The target is the flagellar secretion chaperone FliS from Gammaproteobacteria.

Target sequence: MGHEEALRAYRQVDTLRALESASPHRLVLMLMDGAERAIACARGHLMRGEPGPKGVQIGRAITLIEGLRSGLDHAQGGEIAGNLDALYLYLQQRLLLANLDGRVDLLDEVTVLLRQIRSAWEAIDPQIQPGATATRAESAPAIP

Starting minibinder sequence: MSEEERRFARALRAFLRRQYGMDPSDEAIERAARAVREAEERMLETEEGREARRRLERLLGLR

Predicted starting complex, target first:
């Protein structure tokens, strides 16, 4: 097992520990980051003609987005939970199609949409919002 | 801002309070609501996006 394998394993374990300890809001951002990274890796594999590794990374992205879906509580979240779930389902379907047909344009579409949804979650970042902490961090409210 | 936009923003605030215990500023809610609505609008420009929405509505028993 080379250094590259050790680094890959290390990153995977670190990600899982962070997910288990994160606040619900942080978890959403982390899952989105993971999905975006997997899509970027898949894009590179697709451009290099590497269908096996491409499929692995697309599958990882689909799984991470499933995590976003499983975090929704439709009983408490009402209409908004439904809207987000529909968006996430759409992303998963576009990723599946991108994998089947080798379409970079679909990978790029998912990346754009995922970043846009992520920007919504960043806008409500607890560090920026009143009442997120008793002392509110001096890190700038870059989104207001 | 239209009445529909205000209704969506109120729904988003309730969602964030109920599921995440968060109560962002009005400005943060407006920005987040715009981002979600724009993503949804982009999704609905495709037949696949409209079908995904319909499929989810059937699974949730809304139609």
């Amino acid at each position: 097992m080379g250094h590259e394998e050790a680094l890959r394993a290390y990153r995977q374990v670190d990600t899982l520990r962070a997910l288990e300890s994160a606040s619900p809001h942080r978890l959403v951002l982390m899952l989105m980051d993971g999905a975006e990274r997997a899509i970027a890796c898949a894009r590179g594999h697709l451009m290099r003609g590497e269908p096996g590794p491409k499929g692995v990374q697309i599958g990882r992205a689909i799984t991470l987005i499933e995590g976003l879906r499983s975090g929704l509580d439709h009983a408490q979240g009402g209409e908004i939970a439904g809207n987000l779930d529909a968006l996430y389902l759409y992303l998963q379907q576009r990723l599946l199609l991108a994998n089947l047909d080798g379409r970079v344009d679909l990978l790029d579409e998912v990346t754009v949409l995922l970043r846009q949804i992520r920007s919504a979650w960043e806008a409500i970042d607890p560090q920026i919002q009143p009442g997120a902490t008793a002392t509110r961090a001096e890190s700038a409210p870059a989104i207001p | 801002m239209s009445e529909e936009e205000r209704r969506f923003a109120r729904a988003l605030r309730a969602f964030l309070r109920r599921q995440y215990g968060m109560d962002p500023s009005d400005e943060a809610i407006e920005r987040a609501a715009r981002a979600v609505r724009e993503a949804e609008e982009r999704m609905l420009e495709t037949e696949e996006g409209r079908e995904a929405r319909r499929r989810l509505e059937r699974l949730l028993g809304l139609r």

All structures and binding effects described here were computed, and none was measured.

## Mutant 1: E40->R

With E40->R in the binder's second helix, predicted affinity fell sharply. The glutamate had only grazed target N83 and L87, yet with arginine the binder could not be placed reliably on the target. Such light contacts do not explain the loss, though the reversed charge or longer side chain may have contributed. The starting design remained the running best.

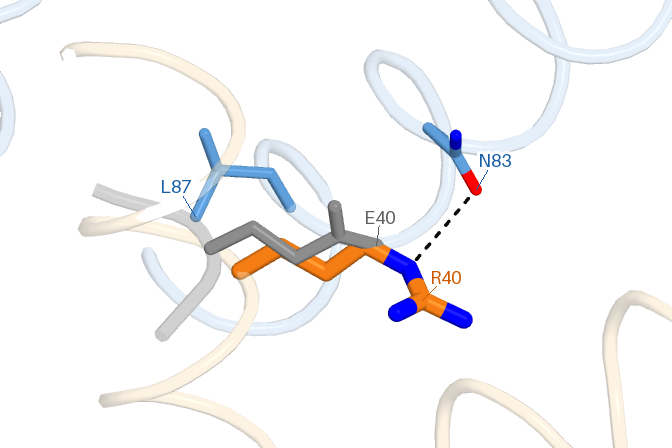
E40->R is shown near target N83 and L87, with the old side chain in gray, the new one in orange and target residues in blue. Here and below, any dashes link polar atoms that lie close in one sampled model; the text counts only contacts that most of the models share.

## Mutant 2: A39->L

The A39->L mutant was predicted to bind far worse and was discarded. Binder A39, also in the second helix, had rested against target L87, whereas the leucine version had no dependable binding arrangement. An alanine can let two helices approach closely, and leucine probably needed more room than this spot offered.

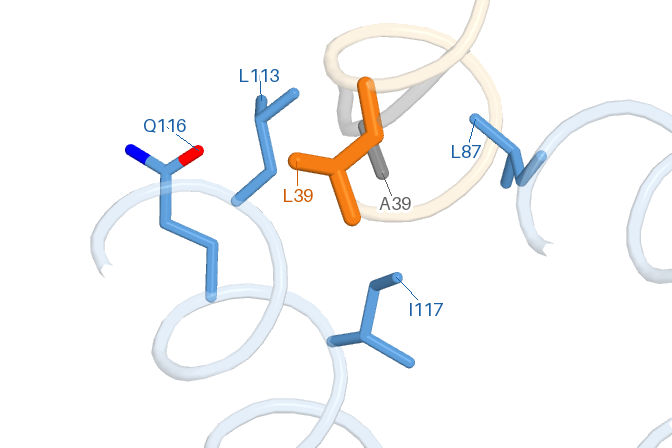
A39->L is shown with target L87, L113, Q116 and I117.

## Mutant 3: Q19->E

Q19->E, in the binder's first helix, caused a large drop in predicted affinity and was not kept. The glutamine had hydrogen-bonded to the backbone of target G71 and D73 and lain against D73 and G77. With glutamate, the structure of the complex became uncertain. Glutamine's amide can donate hydrogen bonds to backbone carbonyls, which a charged glutamate cannot, and the new charge may also have been repelled by target D73.

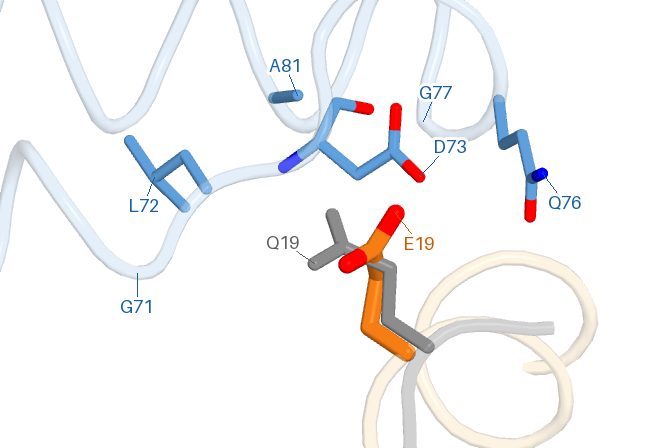
Q19->E is shown among target G71, D73 and G77.

## Mutant 4: R31->Q

Predicted affinity was essentially unchanged by R31->Q in the binder's second helix. The arginine had brushed target A123, and the glutamine settled more firmly against it. Elsewhere, binder R42 reached target V112, while binder M43 and A52 lost target A86 and L89, respectively. The arginine appeared dispensable, but the starting design stayed the running best.

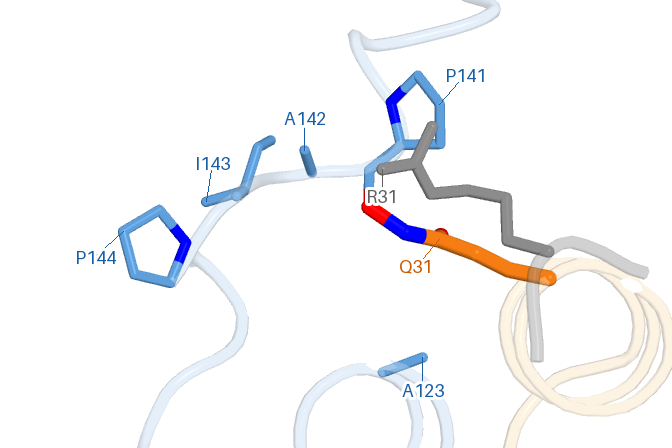
R31->Q is shown beside target A123.

## Mutant 5: Q19->Y, M22->D, M43->Q

Combining Q19->Y, M22->D and M43->Q lowered predicted affinity steeply, and no trustworthy complex emerged. Besides replacing the hydrogen-bonding glutamine, this mutant made two hydrophobic binder positions polar. M22, in the loop after the first helix, had touched target H25, I124 and P126, while M43, in the second helix, had covered target A86, L87 and Y90. Any of the changes could have been responsible, and none was retained.

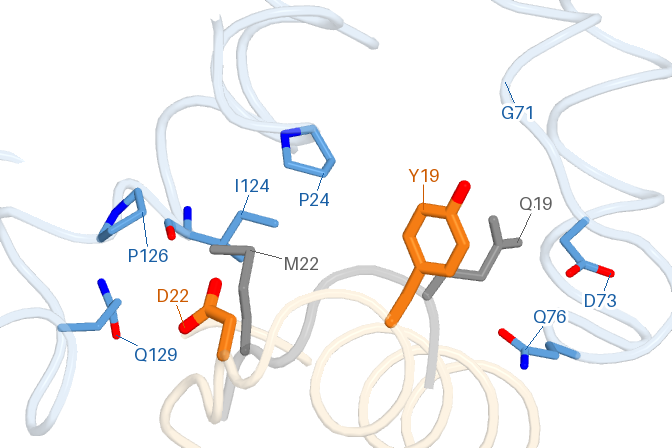
Q19->Y and M22->D are shown near target G71, D73, I124 and P126, with the mutant laid onto the earlier design's pose.

## Mutant 6: R18->A

The R18->A mutant was predicted to bind about as well as the running best, which stayed in place. This position in the binder's first helix made only glancing contact with target Q76, both as arginine and as alanine. The long, charged side chain therefore seemed to contribute little.

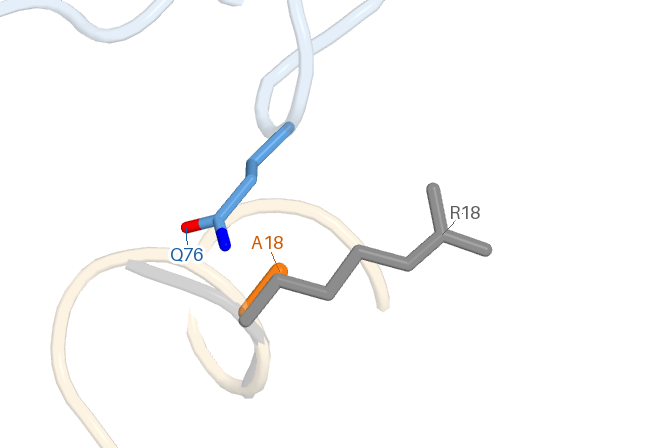
R18->A is shown next to target Q76.

## Mutant 7: Q19->R, E27->N, A52->L

Together, Q19->R, E27->N and A52->L were predicted to bind worse and were set aside. Binder R19 kept a hydrogen bond to the backbone of target G71 but lost the glutamine's contacts with D73 and G77. Position 27, in the second helix, had no persistent target contact in either form, and L52, in the third, met target L89 and Y90 just as alanine had.

Binder F15 and L60 also lost target A81 and H74, respectively, while binder R42 gained target V112. A poorer fit at position 19 is a plausible cause, though it was not isolated.

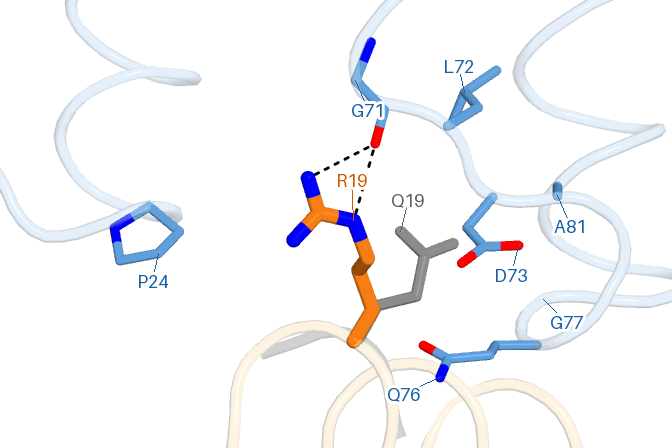
Q19->R is shown with target G71, D73 and G77.

## Mutant 8: V36->L

Predicted affinity rose greatly with V36->L, which became the running best. The valine, in the binder's second helix, had touched target L84, whereas leucine reached target I117 and A120 instead. Binder R42 also gained target V112, and binder A52 lost target L89. Leucine extends farther than valine and favors a helix more, so it probably filled this hydrophobic patch better while supporting the binder's fold.

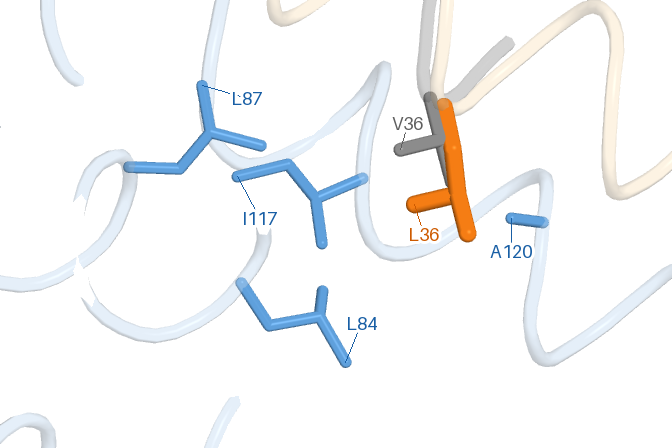
V36->L is shown among target L84, L87, I117 and A120.

## Mutant 9: F8->T

F8->T, in the binder's first helix, reduced predicted affinity and was dropped. The phenylalanine ring had lain against target I80, which the smaller, more polar threonine scarcely reached. A new contact between binder E48 and target Y90 apparently did not make up for the lost hydrophobic cover.

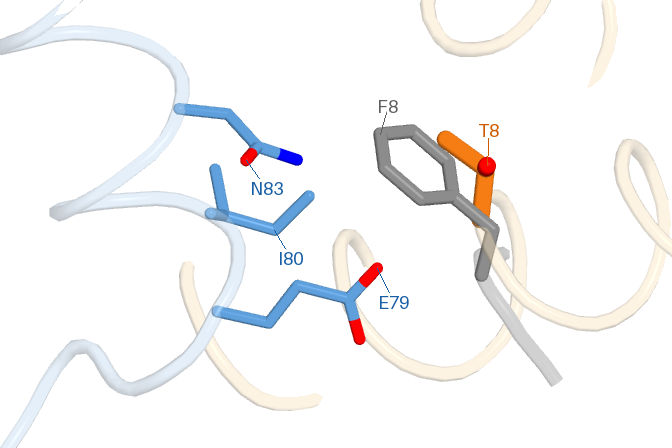
F8->T is shown near target E79, I80 and N83.

## Mutant 10: A32->K

The A32->K mutant was predicted to bind worse, so the running best kept its alanine. That residue, in the binder's second helix, had sat against target A120. Lysine preserved the contact and added hydrogen bonds to the backbone of target S119, A120 and E122.

Binder M22 also gained target W121, and binder T46 and E48 made new contact with target Y90. However, the first helix loosened: binder F15 lost target L72, binder L16 lost target I124, and binder Q19 lost its hydrogen bond to target D73. Accommodating the long side chain seems to have cost more than the new bonds supplied.

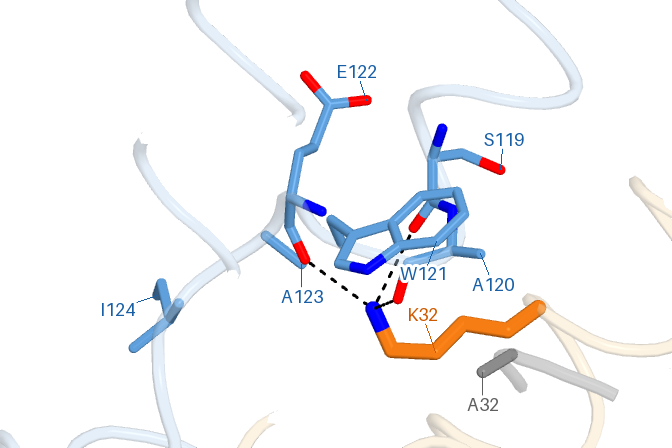
A32->K is shown with target S119, A120 and E122.

## Mutant 11: L56->F

L56->F, in the binder's third helix, made no appreciable difference to predicted affinity and was not adopted. Leucine had contacted target D85 and A86, while phenylalanine contacted G82 and D85. The ring seemed to trade one part of this surface for another without improving the fit.

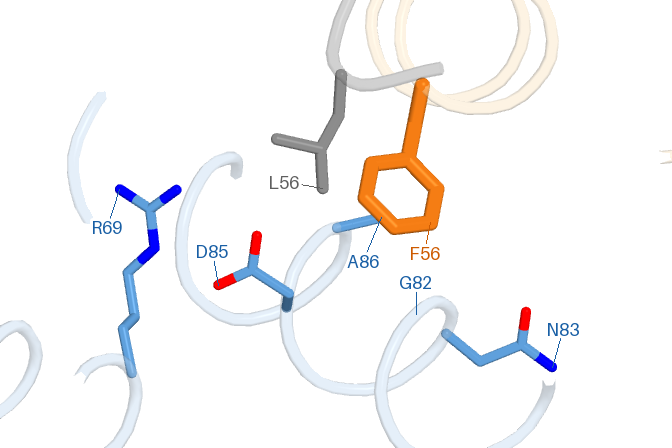
L56->F is shown near target G82, D85 and A86.

## Mutant 12: Y20->S

Predicted affinity fell with Y20->S, and the tyrosine was retained. At the end of the binder's first helix, its ring had nestled among target P24, H25, V28 and W121, whereas serine only skimmed P24. Binder L16 also lost target W121. Although binder L36 gained W121 and binder E40 formed a hydrogen bond with target N83, these probably could not replace the ring's broad packing.

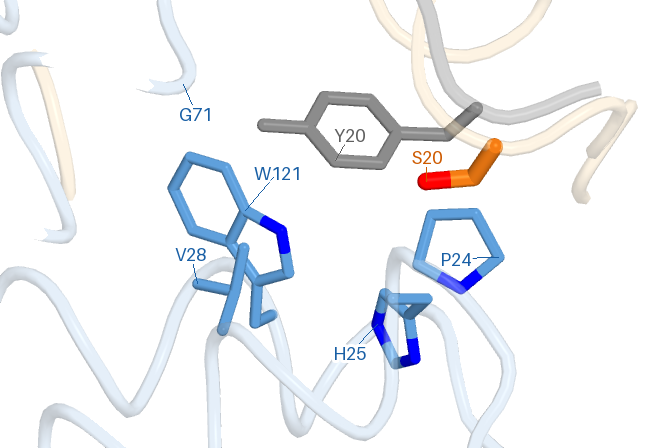
Y20->S is shown among target P24, H25, V28 and W121.

## Mutant 13: L60->Y

The L60->Y mutant was predicted to bind better and became the running best, alongside V36->L. Near the end of the binder's third helix, both leucine and tyrosine leaned against target H74. Binder E48 and A52 gained target Y90 and L89, respectively, while binder R42 lost target V112. An aromatic ring may suit the flat histidine better, and the added contacts suggest that the third helix sat more snugly.

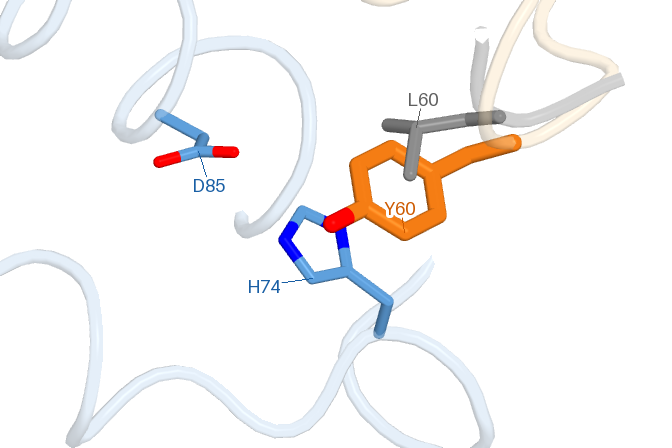
L60->Y is shown beside target H74 and D85.

## Mutant 14: A32->I

A32->I brought a large fall in predicted affinity and was rejected. Isoleucine kept the alanine's contact with target A120 and added I124. Farther along the second helix, however, binder A35 lost target A120, and binder L36 lost both I117 and A120. The branched side chain probably propped the helix away from the target. As with lysine, extra bulk here gained local contacts at the expense of others.

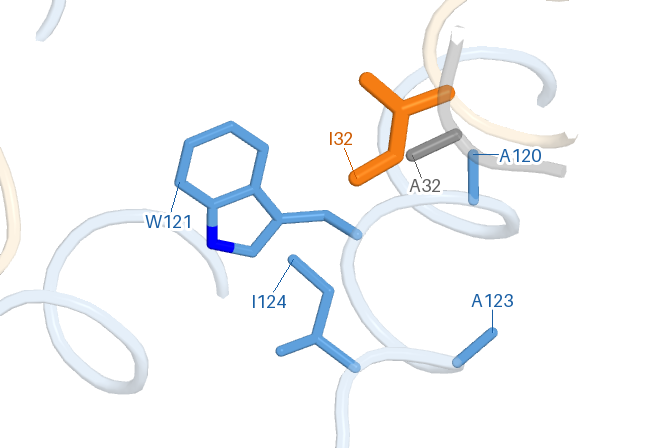
A32->I is shown with target A120 and I124.

## Mutant 15: A28->V

With A28->V, early in the binder's second helix, the design was predicted to bind worse, and the running best stood. Alanine had lightly touched target A123 and I124. Valine pressed against both, and binder A32 also gained I124. These gains do not explain the outcome, although valine's weaker preference for helices could have played a part.

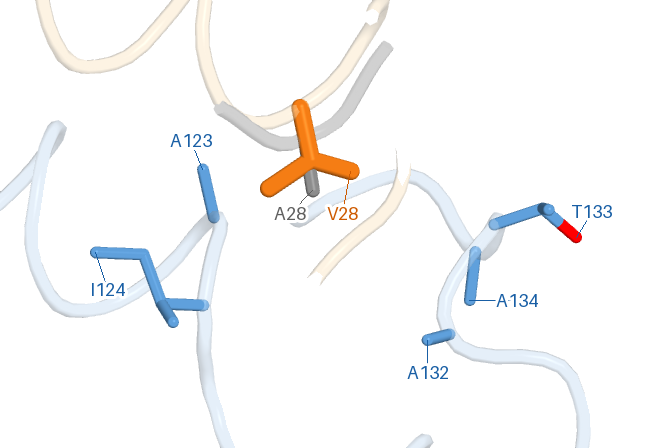
A28->V is shown near target A123 and I124.

## Mutant 16: R31->E, A52->I, L56->I

Predicted affinity rose when R31->E, A52->I and L56->I were combined, and all three entered the running best. Binder E31 made firmer contact with target A123 than arginine had. In the third helix, I52 kept target L89 and Y90 and added A86 and Q93, while I56 kept target D85 and A86 and exchanged L89 for G82.

Elsewhere, binder Y60 formed a hydrogen bond with target H74, and binder A28 and L62 gained target I124 and E79, respectively. Binder E48 lost target Y90. Broader packing by the third helix may explain the improvement, but no single mutation can be credited.

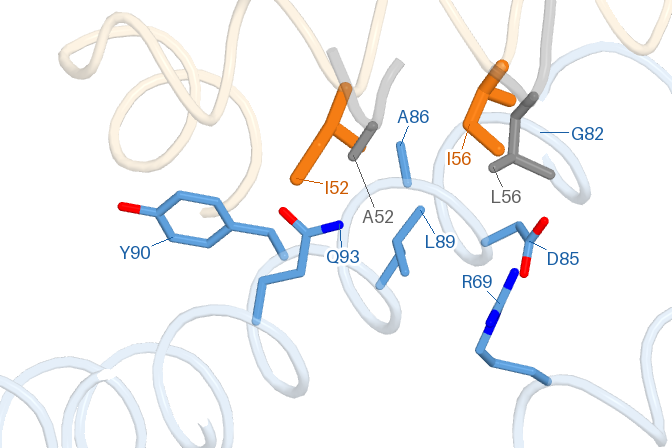
A52->I and L56->I are shown with target G82, D85, A86, L89, Y90 and Q93.

## Mutant 17: L12->Y, E30->F, R53->M

The mutant carrying L12->Y, E30->F and R53->M was predicted to bind worse and was not carried forward. In the binder's first helix, Y12 touched target I80 as leucine had, and position 30, in the second, still had no lasting target contact. In the third, M53 lay against target N83 and A86, where arginine had merely grazed A86.

Meanwhile, binder Y20 lost target H25 and V28, and binder L36 shifted from target I117 to L84. Disturbing these two residues may have caused the decline, but which mutation did so is unclear.

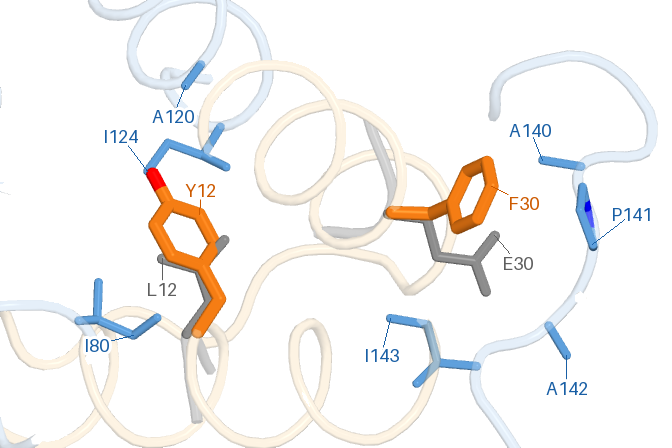
L12->Y and E30->F are shown with target I80, A120 and I124.

## The final design

The best design overall was mutant 16, carrying R31->E, V36->L, A52->I, L56->I and L60->Y. It was predicted to bind far better than the starting design, and its interface was modelled with confidence.

Final sequence: MSEEERRFARALRAFLRRQYGMDPSDEAIEEAARALREAEERMLETEEGREIRRRIERLYGLR

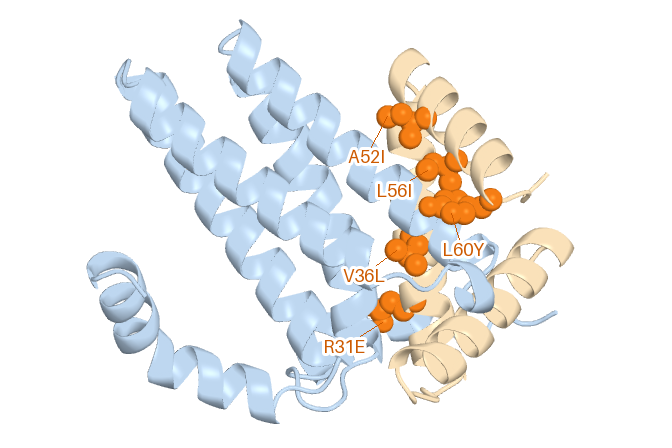
The final complex is shown with the target in pale blue, the binder in pale orange and the side chains that differ from the start as orange spheres.

## What FliS wants from a binder

The predictions favor large hydrophobic side chains along the binder's first helix: F8 against target I80, F15 across target L72, I80, L84 and W121, and Y20 among target P24, H25, V28 and W121. Small polar replacements at 8 and 20 were unfavorable. Position 19 was best served by glutamine, which hydrogen-bonded to the target backbone at D73.

In the second helix, size appears critical. The predictions favor leucine at binder position 36, reaching target I117 and A120, with alanine at 28, 32 and 39. In the third helix, they favor tyrosine at 60 against target H74. Isoleucines at 52 and 56, spanning target G82 to Q93, also fit well, though they were tested only together and with R31->E.

The changes to avoid are added bulk at those close-fitting alanines, glutamate at binder position 19 and arginine at 40. Binder positions 18 and 31 appear more tolerant. A new local contact is worth seeking only if the rest of the interface can stay in place.